User: The target is a flavin reductase like domain-containing protein from Pseudomonadota.

Target sequence (residues cited without a prefix): MTPTATLQDSSSQTAAQRQAVSAQALAAADAKPTPSNLNVVDSRAFRQALGHFPTGVAIVTTRCPDGRAVGLTINSFTSLSLEPPLVMWSLVNHSPSLEIFEKCSHFAINVISQEQVPVALGFANSQVKDKFALVSHVDGEEGVPLLDDCVATFVCENYRQHEGGDHTLFIGRVVRHTTLTEHEPAVFHRGRFANLTTPSGDR

Starting antibody Fv (H: heavy, L: light, each numbered sequentially): VH: EVQLVESGGGLVQPGGSLRLSCAASGFTFSTANMHWVRQSPGKGLEWVARINVRDGSTRYADSVKGRFTISADTSKNTAYLQMNSLRAEDTAIYYCSRTRRSNLLYLYYWGQGTLVTVSS VL: DIQMTQSPILLSASVGDRVTITCRASQDISYFLAWYQQRTNGSPRLLIYSVDFLQSGVPSRFSGSRSGTDFTLTISSLQPEDEADYYCQQGSDQIWTFGAGTKVEIK

Structure prediction before any mutation:
């Protein structure tokens, strides 16, 4: 499983959190590689190098036309623009959720708190049958699930999509957002979940 | 500070009824998931019922389906367990408990319990 | 239905001992397992959730692990205040199932 857009539990004995791809890796993956244009890249070493860039963790949510809720854990969320207000994230092309997210009118980005790491692990685990039973949630006005008590929530129109090698890049236009300042975010670094610490004052 | 205070326990004959209350404070009750868990000397802890206060949906253990009803009153910040057709095996300490909205799998908060004794 | 089989039922140990308690699920429950402590005359208290995450305020001598459907609670150096009953619990599919409990006594 390519880890760029989603975190998946690979074999349960690895830290299920180990796979990450950054926005810089997505930009590099957009290049059409040929052997003559690039140094040979060992895929394991490349993935390990990408993991040195720490990311937040989010769960992207939407609904199928039949009303079924869909959600998946990502670490590829980043900002893009203030005017218009745009964000982006990516999803591996072999994901069973790809068509759902390509065709949905709206999706939500739910930025995960440190206390919600177990929920994020559940949404990354294909063996979990009812992921939305893991966390309290309610639909927003746009009809997409919003997870309770996230650090931040961004409700997006599905604005544009672009091919990016083995991933699809999604650009969302933010129509609503909320924050909860009393929660610390989850961090993903070197294939593991980590916590932020409060810096001791200025050195 | 989260507080859960159970009341309404007592002695009741088989076939009788009893209503337990759980007064809640220190959190937003209207969006909570409230649980009842019971404990008997021979069986340990047994989950009984859950209500999602926001949408009113409920779940019950098979052992109490059709006899027990969980409910909530947001104007009083109180959850209830209506117990009908009581049996001797329903004798237990009944705890009110609550998950967190951020994780619904685990029971983060517990009251002190109220004793229900079902005997002739 | 998922059953949770806990062992041992009773464990006697001395202060400072390493103590392990095992909980076996009857089917795969992923990592959706918690451990609770209940002292005499007290209410249950969440210790560990999702196998190995310590609840706030729980001493670091408590830890959890998983191997398949077998889950273990470990107390690395038993203290007098750890004398209690311990319960595992799974919470998948909107059903909450407890193990039968393990009583830990200090010799």
């Amino acid at each position: 499983m390519t880890p760029t857009a989603t975190l998946q539990d690979s074999s349960s004995q690895t830290a299920a959190q180990r796979q990450a791809v950054s926005a810089q890796a997505l930009a590099a993956a957009d290049a059409k590689p040929t052997p003559s244009n690039l140094n040979v890249v060992d895929s394991r070493a490349f993935r390990q190098a990408l993991g040195h860039f720490p990311t937040g963790v989010a769960i992207v949510t939407t609904r199928c036309p039949d009303g079924r809720a869909v959600g998946l854990t990502i670490n590829s969320f980043t900002s893009l623009s203030l005017e218009p207000p745009l964000v982006m994230w990516s999803l591996v092309n072999h994901s069973p959720s790809l068509e759902i997210f390509e065709k949905c009118s709206h999706f939500a980005i739910n930025v995960i708190s440190q206390e919600q790491v177990p929920v994020a692990l559940g949404f990354a685990n294909s063996q979990v049958k009812d992921k939305f039973a893991l966390v309290s949630h309610v639909d927003g006005e746009e009809g997409v699930p919003l997870l309770d008590d996230c650090v931040a929530t961004f409700v997006c129109e599905n604005y544009r999509q672009h091919e990016g090698g083995d991933h699809t890049l999604f650009i969302g236009r933010v129509v609503r957002h909320t924050t909860l300042t009393e929660h610390e975010p989850a961090v993903f670094h070197r294939g593991r979940f980590a916590n932020l610490t409060t810096p001791s004052g200025d050195r | 500070e989260v507080q859960l205070v159970e009341s309404g326990g007592g002695l009741v004959q088989p076939g009788g009824s009893l209503r337990l209350s759980c007064a809640a404070s220190g959190f937003t009750f209207s969006t909570a998931n409230m649980h009842w868990v019971r404990q008997s000397p021979g069986k340990g802890l047994e989950w009984v019922a859950r209500i999602n206060v926001r949408d009113g949906s409920t779940r019950y253990a098979d052992s109490v389906k059709g006899r027990f009803t969980i409910s909530a009153d947001t104007s009083k910040n109180t959850a209830y367990l209506q117990m009908n057709s009581l049996r001797a095996e329903d004798t237990a300490i009944y705890y009110c408990s609550r998950t967190r909205r951020s994780n619904l799998l685990y029971l983060y908060y517990w009251g002190q319990g109220t004793l229900v004794t079902v005997s002739s | 239905d998922i059953q949770m089989t806990q062992s041992p039922i009773l464990l006697s140990a001395s202060v400072g001992d390493r103590v392990t308690i095992t909980c076996r699920a009857s089917q795969d429950i992923s990592y959706f397992l918690a451990w609770y402590q209940q002292r005499t005359n007290g209410s249950p208290r969440l210790l560990i959730y999702s196998v190995d995450f310590l609840q706030s305020g729980v001493p670091s001598r408590f830890s959890g692990s998983r191997s398949g459907t077998d889950f273990t609670l470990t107390i690395s150096s038993l203290q007098p205040e750890d004398e209690a009953d311990y319960y595992c619990q799974q919470g998948s599919d909107q059903i909450w199932t407890f193990g039968a409990g393990t009583k830990v006594e200090i010799k």

Advisor: The structures and binding effects discussed here are computed predictions, with no experimental measurements behind them.

User: What is your best estimate of how H:Arg101Val/H:Asn103Arg/L:Tyr31Phe affects binding?

Advisor: It weakens it greatly, by this estimate. In the starting design, CDR-H3's H:Arg101 forms a salt bridge with Asp149 and H:Asn103 rests on Val119, while CDR-L1's L:Tyr31 hydrogen-bonds to the backbone of Leu121 and Gly122. The candidate has no reliable modelled placement, so its contacts are unknown, though valine cannot supply that salt bridge.

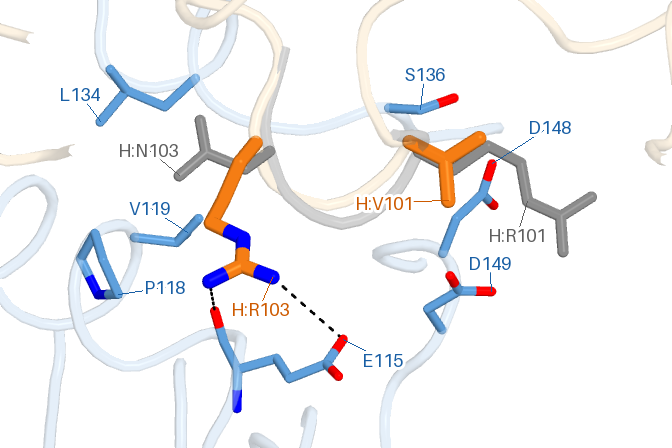
H:Arg101Val/H:Asn103Arg near Val119, Ser136 and Asp149, with old side chains gray, new ones orange and target residues blue. Throughout, dashed lines are the polar contacts of just the one model drawn; some don't hold up in repeat predictions, and the text doesn't count them.

User: How does H:Ser102Gly/L:Tyr31Asp stack up against the starting design?

Advisor: Ahead of it in predicted binding, so it becomes the template for further mutations. H:Ser102 lay against Gln116; glycine makes backbone hydrogen bonds to Gln116 and Asp149, perhaps helped by its flexibility. L:Asp31 gives up the tyrosine's hydrogen bonds and only grazes Leu121. Elsewhere, H:Asn33 gains a bond to Ser136 as H:Arg54 loses one, and H:Tyr106 reaches Pro118.

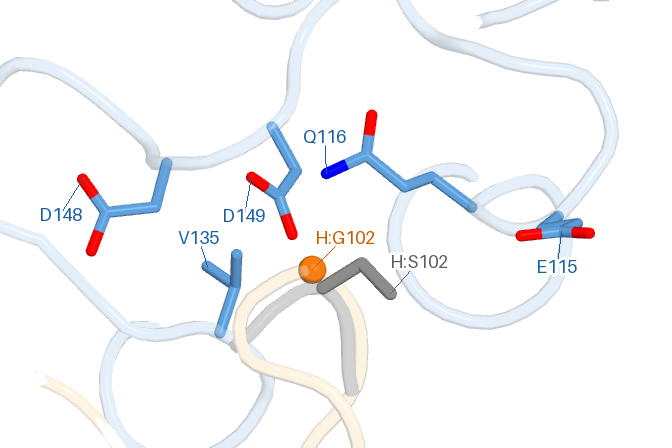
H:Ser102Gly with Gln116 and Asp149.

User: Tell me whether H:Arg101Leu/L:Gly91Tyr leaves binding better or worse than the template.

Advisor: Worse, as predicted. The binder shifts, and H:Leu101 lies against Asp149 and His183, without the arginine's salt bridge or backbone bonds to Ser136. Position L:91 makes no lasting target contact as either residue. Losing a positive charge beside an acidic loop is a plausible cost.

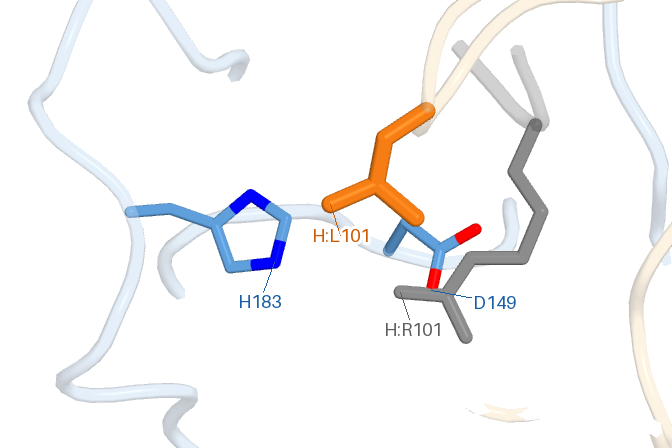
H:Arg101Leu with Asp149 and His183, the old binder overlaid on the new pose.

User: Will H:Leu104Val/H:Leu105Ile let the binder engage the target more strongly?

Advisor: No, less strongly in the prediction. H:Val104 keeps the backbone bond to Leu134 and the packing on Leu134 and Val135. H:Ile105 still touches Leu134 and adds Pro118. These contacts do not explain the decline.

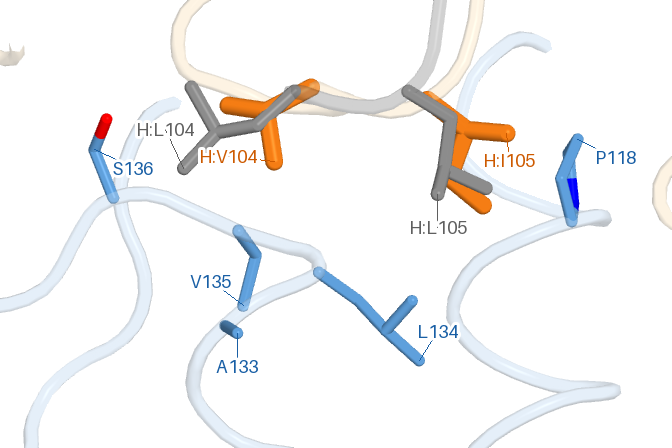
H:Leu104Val/H:Leu105Ile with Pro118, Leu134 and Val135.

User: Is H:Arg54Lys/H:Gly102Ser going to bind worse?

Advisor: Yes, it is expected to. In CDR-H2, H:Arg54 forms a salt bridge with Asp148, whereas lysine bonds to the His137 backbone and H:Arg101 picks up Asp148. Charge alone may therefore be insufficient at H:54. H:Ser102 trades glycine's backbone bonds for a hydrogen bond to Glu115 and packing on Gln116.

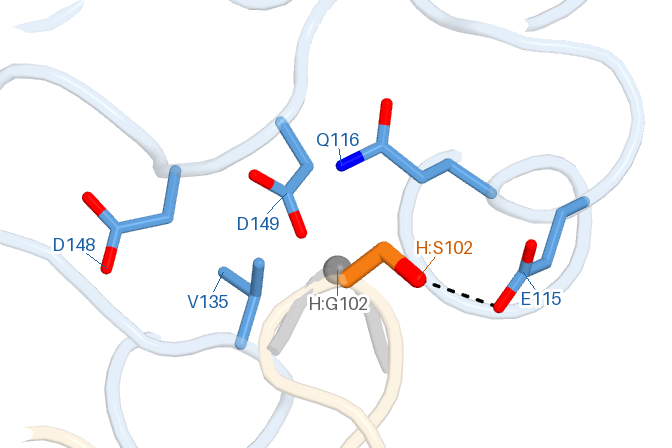
H:Gly102Ser with Glu115, Gln116 and Asp149.

User: In your view, does H:Arg54Trp/L:Phe53Val make the binder stick better?

Advisor: No, it makes predicted binding much worse, and no dependable pose emerges. Tryptophan cannot replace the charge pairing of H:Arg54 with Asp148, and valine is smaller than the CDR-L2 ring that covers Val117. Either change could matter.

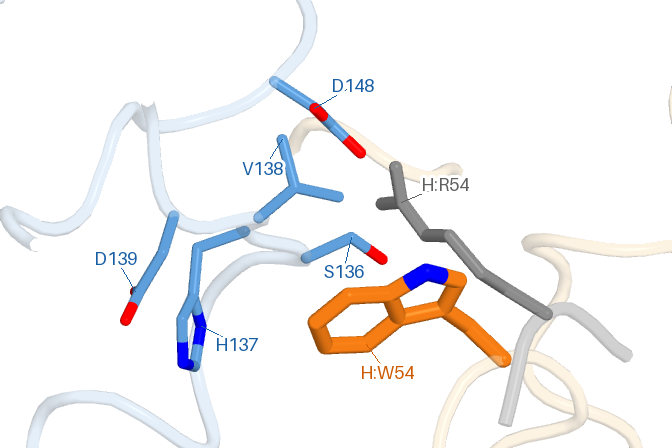
H:Arg54Trp with Ser136, Val138 and Asp148.

User: Would you estimate that H:Arg101Leu/H:Gly102Ser/H:Leu104Val strengthens, weakens or preserves binding?

Advisor: Weakens, by this estimate. H:Leu101 keeps the backbone pairing with Ser136 and still lies against Asp148 and Asp149, but offers them no countercharge, which probably hurts. H:Ser102 loses glycine's backbone bonds, while H:Val104 retains leucine's contacts and adds Ser136.

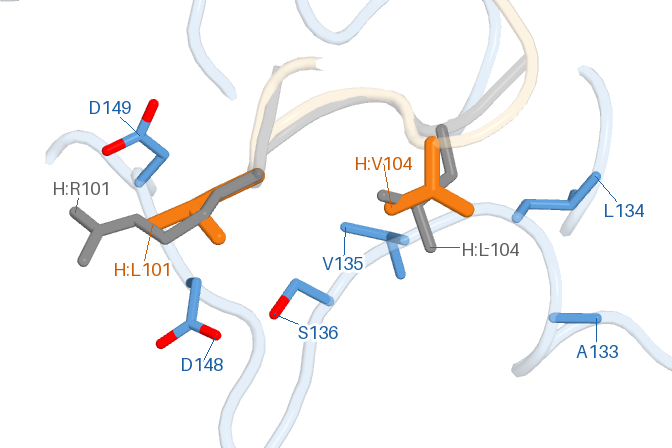
H:Arg101Leu/H:Leu104Val with Leu134, Ser136 and Asp149.

User: How does H:Leu104Gln/L:Gln94His compare with the template?

Advisor: Behind it in predicted binding. H:Gln104 keeps its hold on Leu134 and Val135 and adds a hydrogen bond to Ser136. In CDR-L3, histidine preserves glutamine's bond to Asp130 and contact with Ala133. H:Tyr106 leaves Pro118, but the contacts offer no clear cause; a polar amide may suit the hydrophobic neighbours of H:104 poorly.

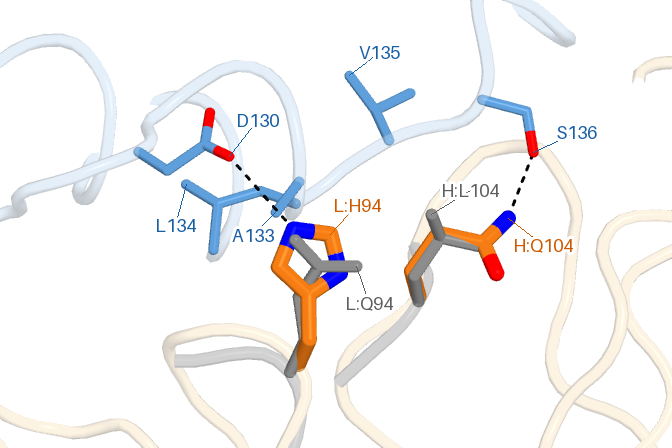
H:Leu104Gln/L:Gln94His with Asp130, Leu134 and Ser136.

User: Is binding better or worse with H:Arg101Gly/H:Gly102His/H:Asn103Gln?

Advisor: Worse, the prediction says. The pose moves: H:Gly101 bonds through its backbone to Glu115 and Gln116, while H:His102 takes over the Ser136 pairing and sits against Asp148 and Asp149. The salt bridge to Asp149 is gone, and H:Gln103 only brushes Val119. Histidine, usually neutral, is probably a poor substitute beside these acids.

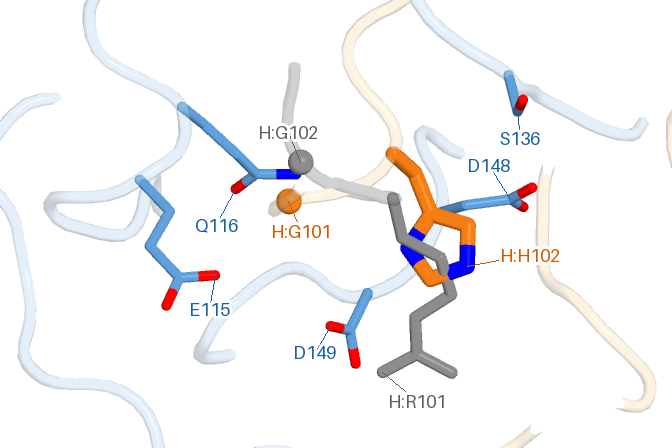
H:Arg101Gly/H:Gly102His with Glu115, Ser136 and Asp149, the old binder overlaid on the new pose.

User: Will H:Gly102Ser/H:Asn103Leu/L:Asp28Ser engage the target more strongly?

Advisor: Yes, more strongly as modelled, and this candidate is the new template. In a shifted pose, H:Leu103 covers Pro118 as well as Val119, a nonpolar helical patch that plausibly prefers leucine to asparagine. H:Ser102 gives up the Asp149 bond but hydrogen-bonds to Glu115 and Gln116. Position L:28 loses a faint contact with Gln127. No mutation can be credited alone.

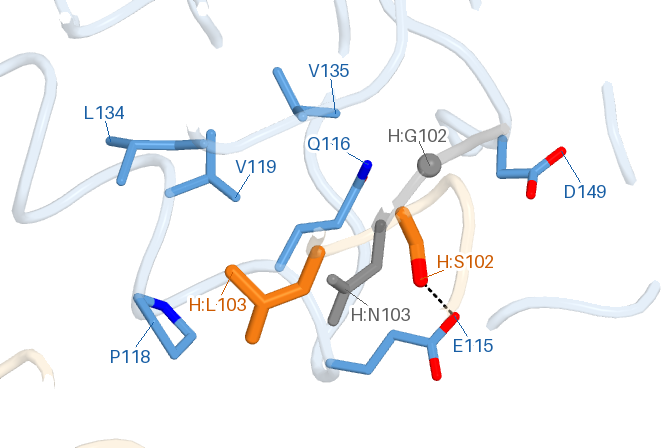
H:Gly102Ser/H:Asn103Leu with Glu115, Gln116, Pro118 and Val119.

User: Is H:Leu104Val/L:Ser92Asp going to bind worse?

Advisor: Yes, worse by prediction. H:Val104 makes the same contacts as leucine, from Leu134 to Ser136, and L:92 has no consistent contact before or after. The binder shifts and L:Gln94 leaves Ala133, but the cause remains unclear.

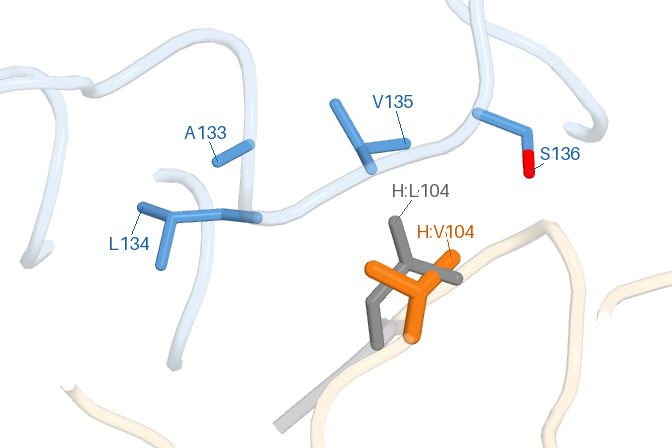
H:Leu104Val with Leu134, Val135 and Ser136.

User: Does H:Arg54His/L:Asp31Glu make it stick better?

Advisor: No, it makes computed binding worse. In this template, H:Arg54 bonds to Ser136 and Asp148, and L:Asp31 pairs with Arg18. H:His54 only rests on Val138, and the longer L:Glu31 just skims Leu121. Losing both salt bridges likely contributes.

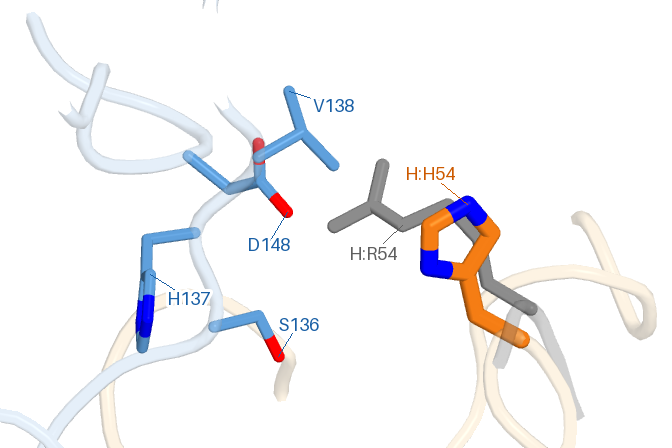
H:Arg54His with Ser136, Val138 and Asp148.

User: What is your estimate for H:Arg54Leu/L:Phe53Val?

Advisor: It weakens binding sharply, by this estimate, leaving no trustworthy pose. Leucine cannot reproduce the polar bonds of H:Arg54 to Ser136 and Asp148, and the ring removed at L:53 touched Gln19, Val117 and Pro118. As with the earlier tryptophan pairing, the two effects cannot be separated.

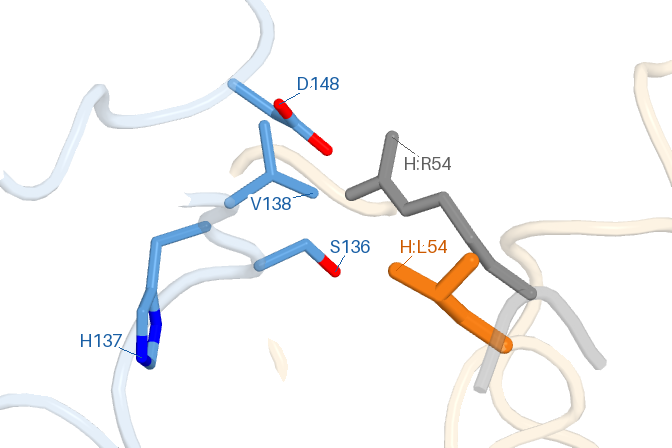
H:Arg54Leu with Ser136 and Asp148.

User: How does H:Arg101Leu/H:Leu103Asn stack up against the template?

Advisor: Far behind it in predicted binding. H:Leu101 keeps the Ser136 backbone pairing but loses the Asp149 salt bridge. H:Asn103 makes only glancing contact with Pro118 and Val119, where leucine was seated, and H:Ser102 loses its backbone bond to Gln116. The loop seems to give up both a charged and a hydrophobic anchor.

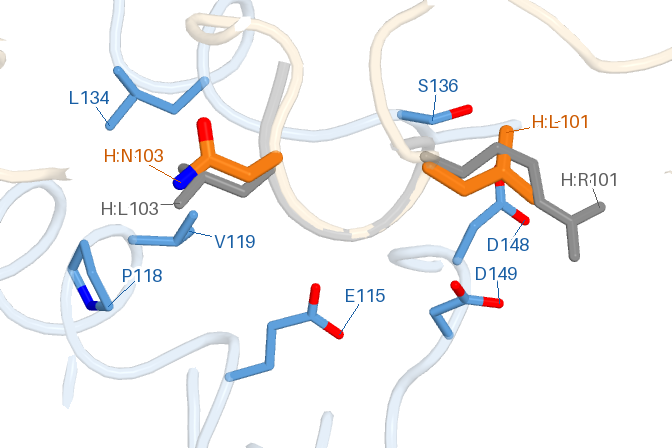
H:Arg101Leu/H:Leu103Asn with Pro118, Val119 and Asp149.

User: Tell me whether H:Arg101Leu/H:Leu104Val/L:Gly91Tyr binds better or worse.

Advisor: Much worse, as computed, with no convincing placement on the target. The mutations remove the charge facing Asp149, shorten the side chain lying along Leu134 to Ser136, and add bulk at L:91, which had no stable target contact. Each also appeared in earlier weaker candidates.

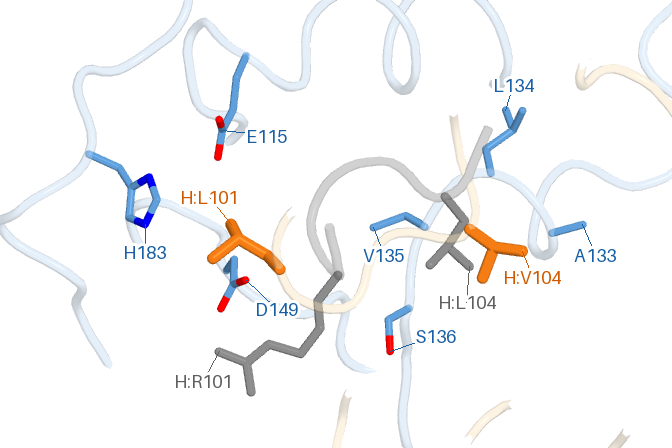
H:Arg101Leu/H:Leu104Val with Leu134, Ser136 and Asp149, the variant overlaid on the earlier design's pose.

User: Will H:Asn33Val/L:Ser30Ala let it engage more strongly?

Advisor: Yes, more strongly in the prediction, so both mutations are kept. In CDR-H1, position H:33 only grazes Ser136 as either residue. L:Ala30 loses serine's hydrogen bond to Asn125 and lightly touches Asn125 and Val128. The contacts do not account for the gain.

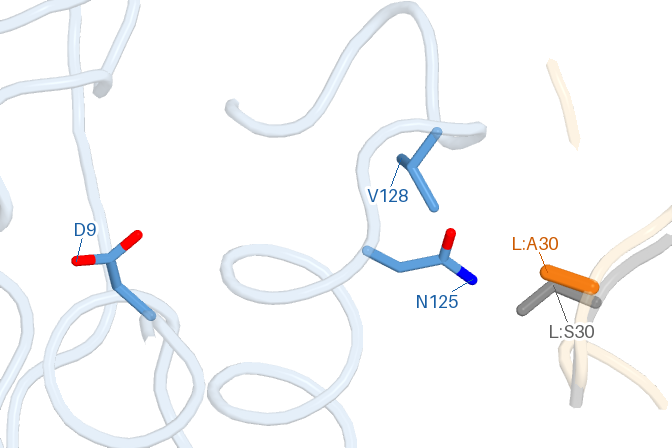
L:Ser30Ala with Asn125 and Val128.

User: Which design is best overall?

Advisor: That last candidate, predicted to bind far better than the start, with a confidently modelled interface. It carries H:Asn33Val/H:Asn103Leu/L:Asp28Ser/L:Ser30Ala/L:Tyr31Asp, and H:102 is serine again.

Final sequence: VH: EVQLVESGGGLVQPGGSLRLSCAASGFTFSTAVMHWVRQSPGKGLEWVARINVRDGSTRYADSVKGRFTISADTSKNTAYLQMNSLRAEDTAIYYCSRTRRSLLLYLYYWGQGTLVTVSS VL: DIQMTQSPILLSASVGDRVTITCRASQSIADFLAWYQQRTNGSPRLLIYSVDFLQSGVPSRFSGSRSGTDFTLTISSLQPEDEADYYCQQGSDQIWTFGAGTKVEIK

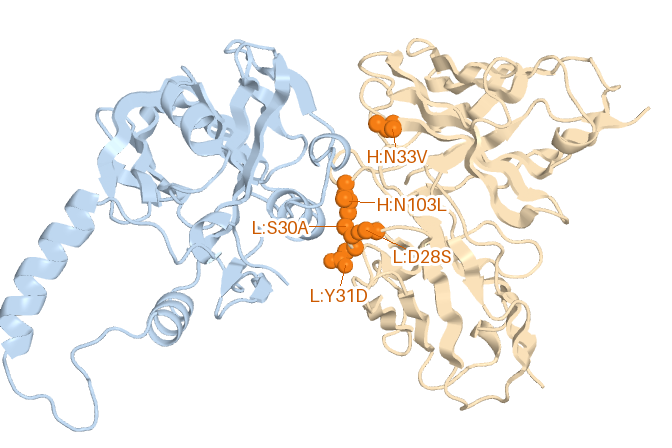
The whole final complex, with the target pale blue, the binder pale orange and side chains that differ from the start as orange spheres.

User: What does this target want from a binder?

Advisor: The predictions favor arginines facing its acidic loops: H:Arg54 at Asp148, H:Arg100 at Glu115 and H:Arg101 at Asp149. They also favor a CDR-H3 whose backbone pairs with Ser136 and Leu134, with a small serine or glycine at H:102 beside Gln116.

The hydrophobic patches appear to suit H:Leu103 on Pro118 and Val119, and H:Leu104 and H:Leu105 around Leu134. Light-chain aromatics complete the interface: L:Phe32 on Val128 and Leu134, L:Tyr49 on Pro118, and L:Phe53 on Val117 and Pro118.

The predictions argue against replacing H:Arg54, even with lysine, or H:Arg101, and against valine or glutamine at H:104 or valine at L:53. Every candidate combined mutations, so these preferences are inferred rather than isolated.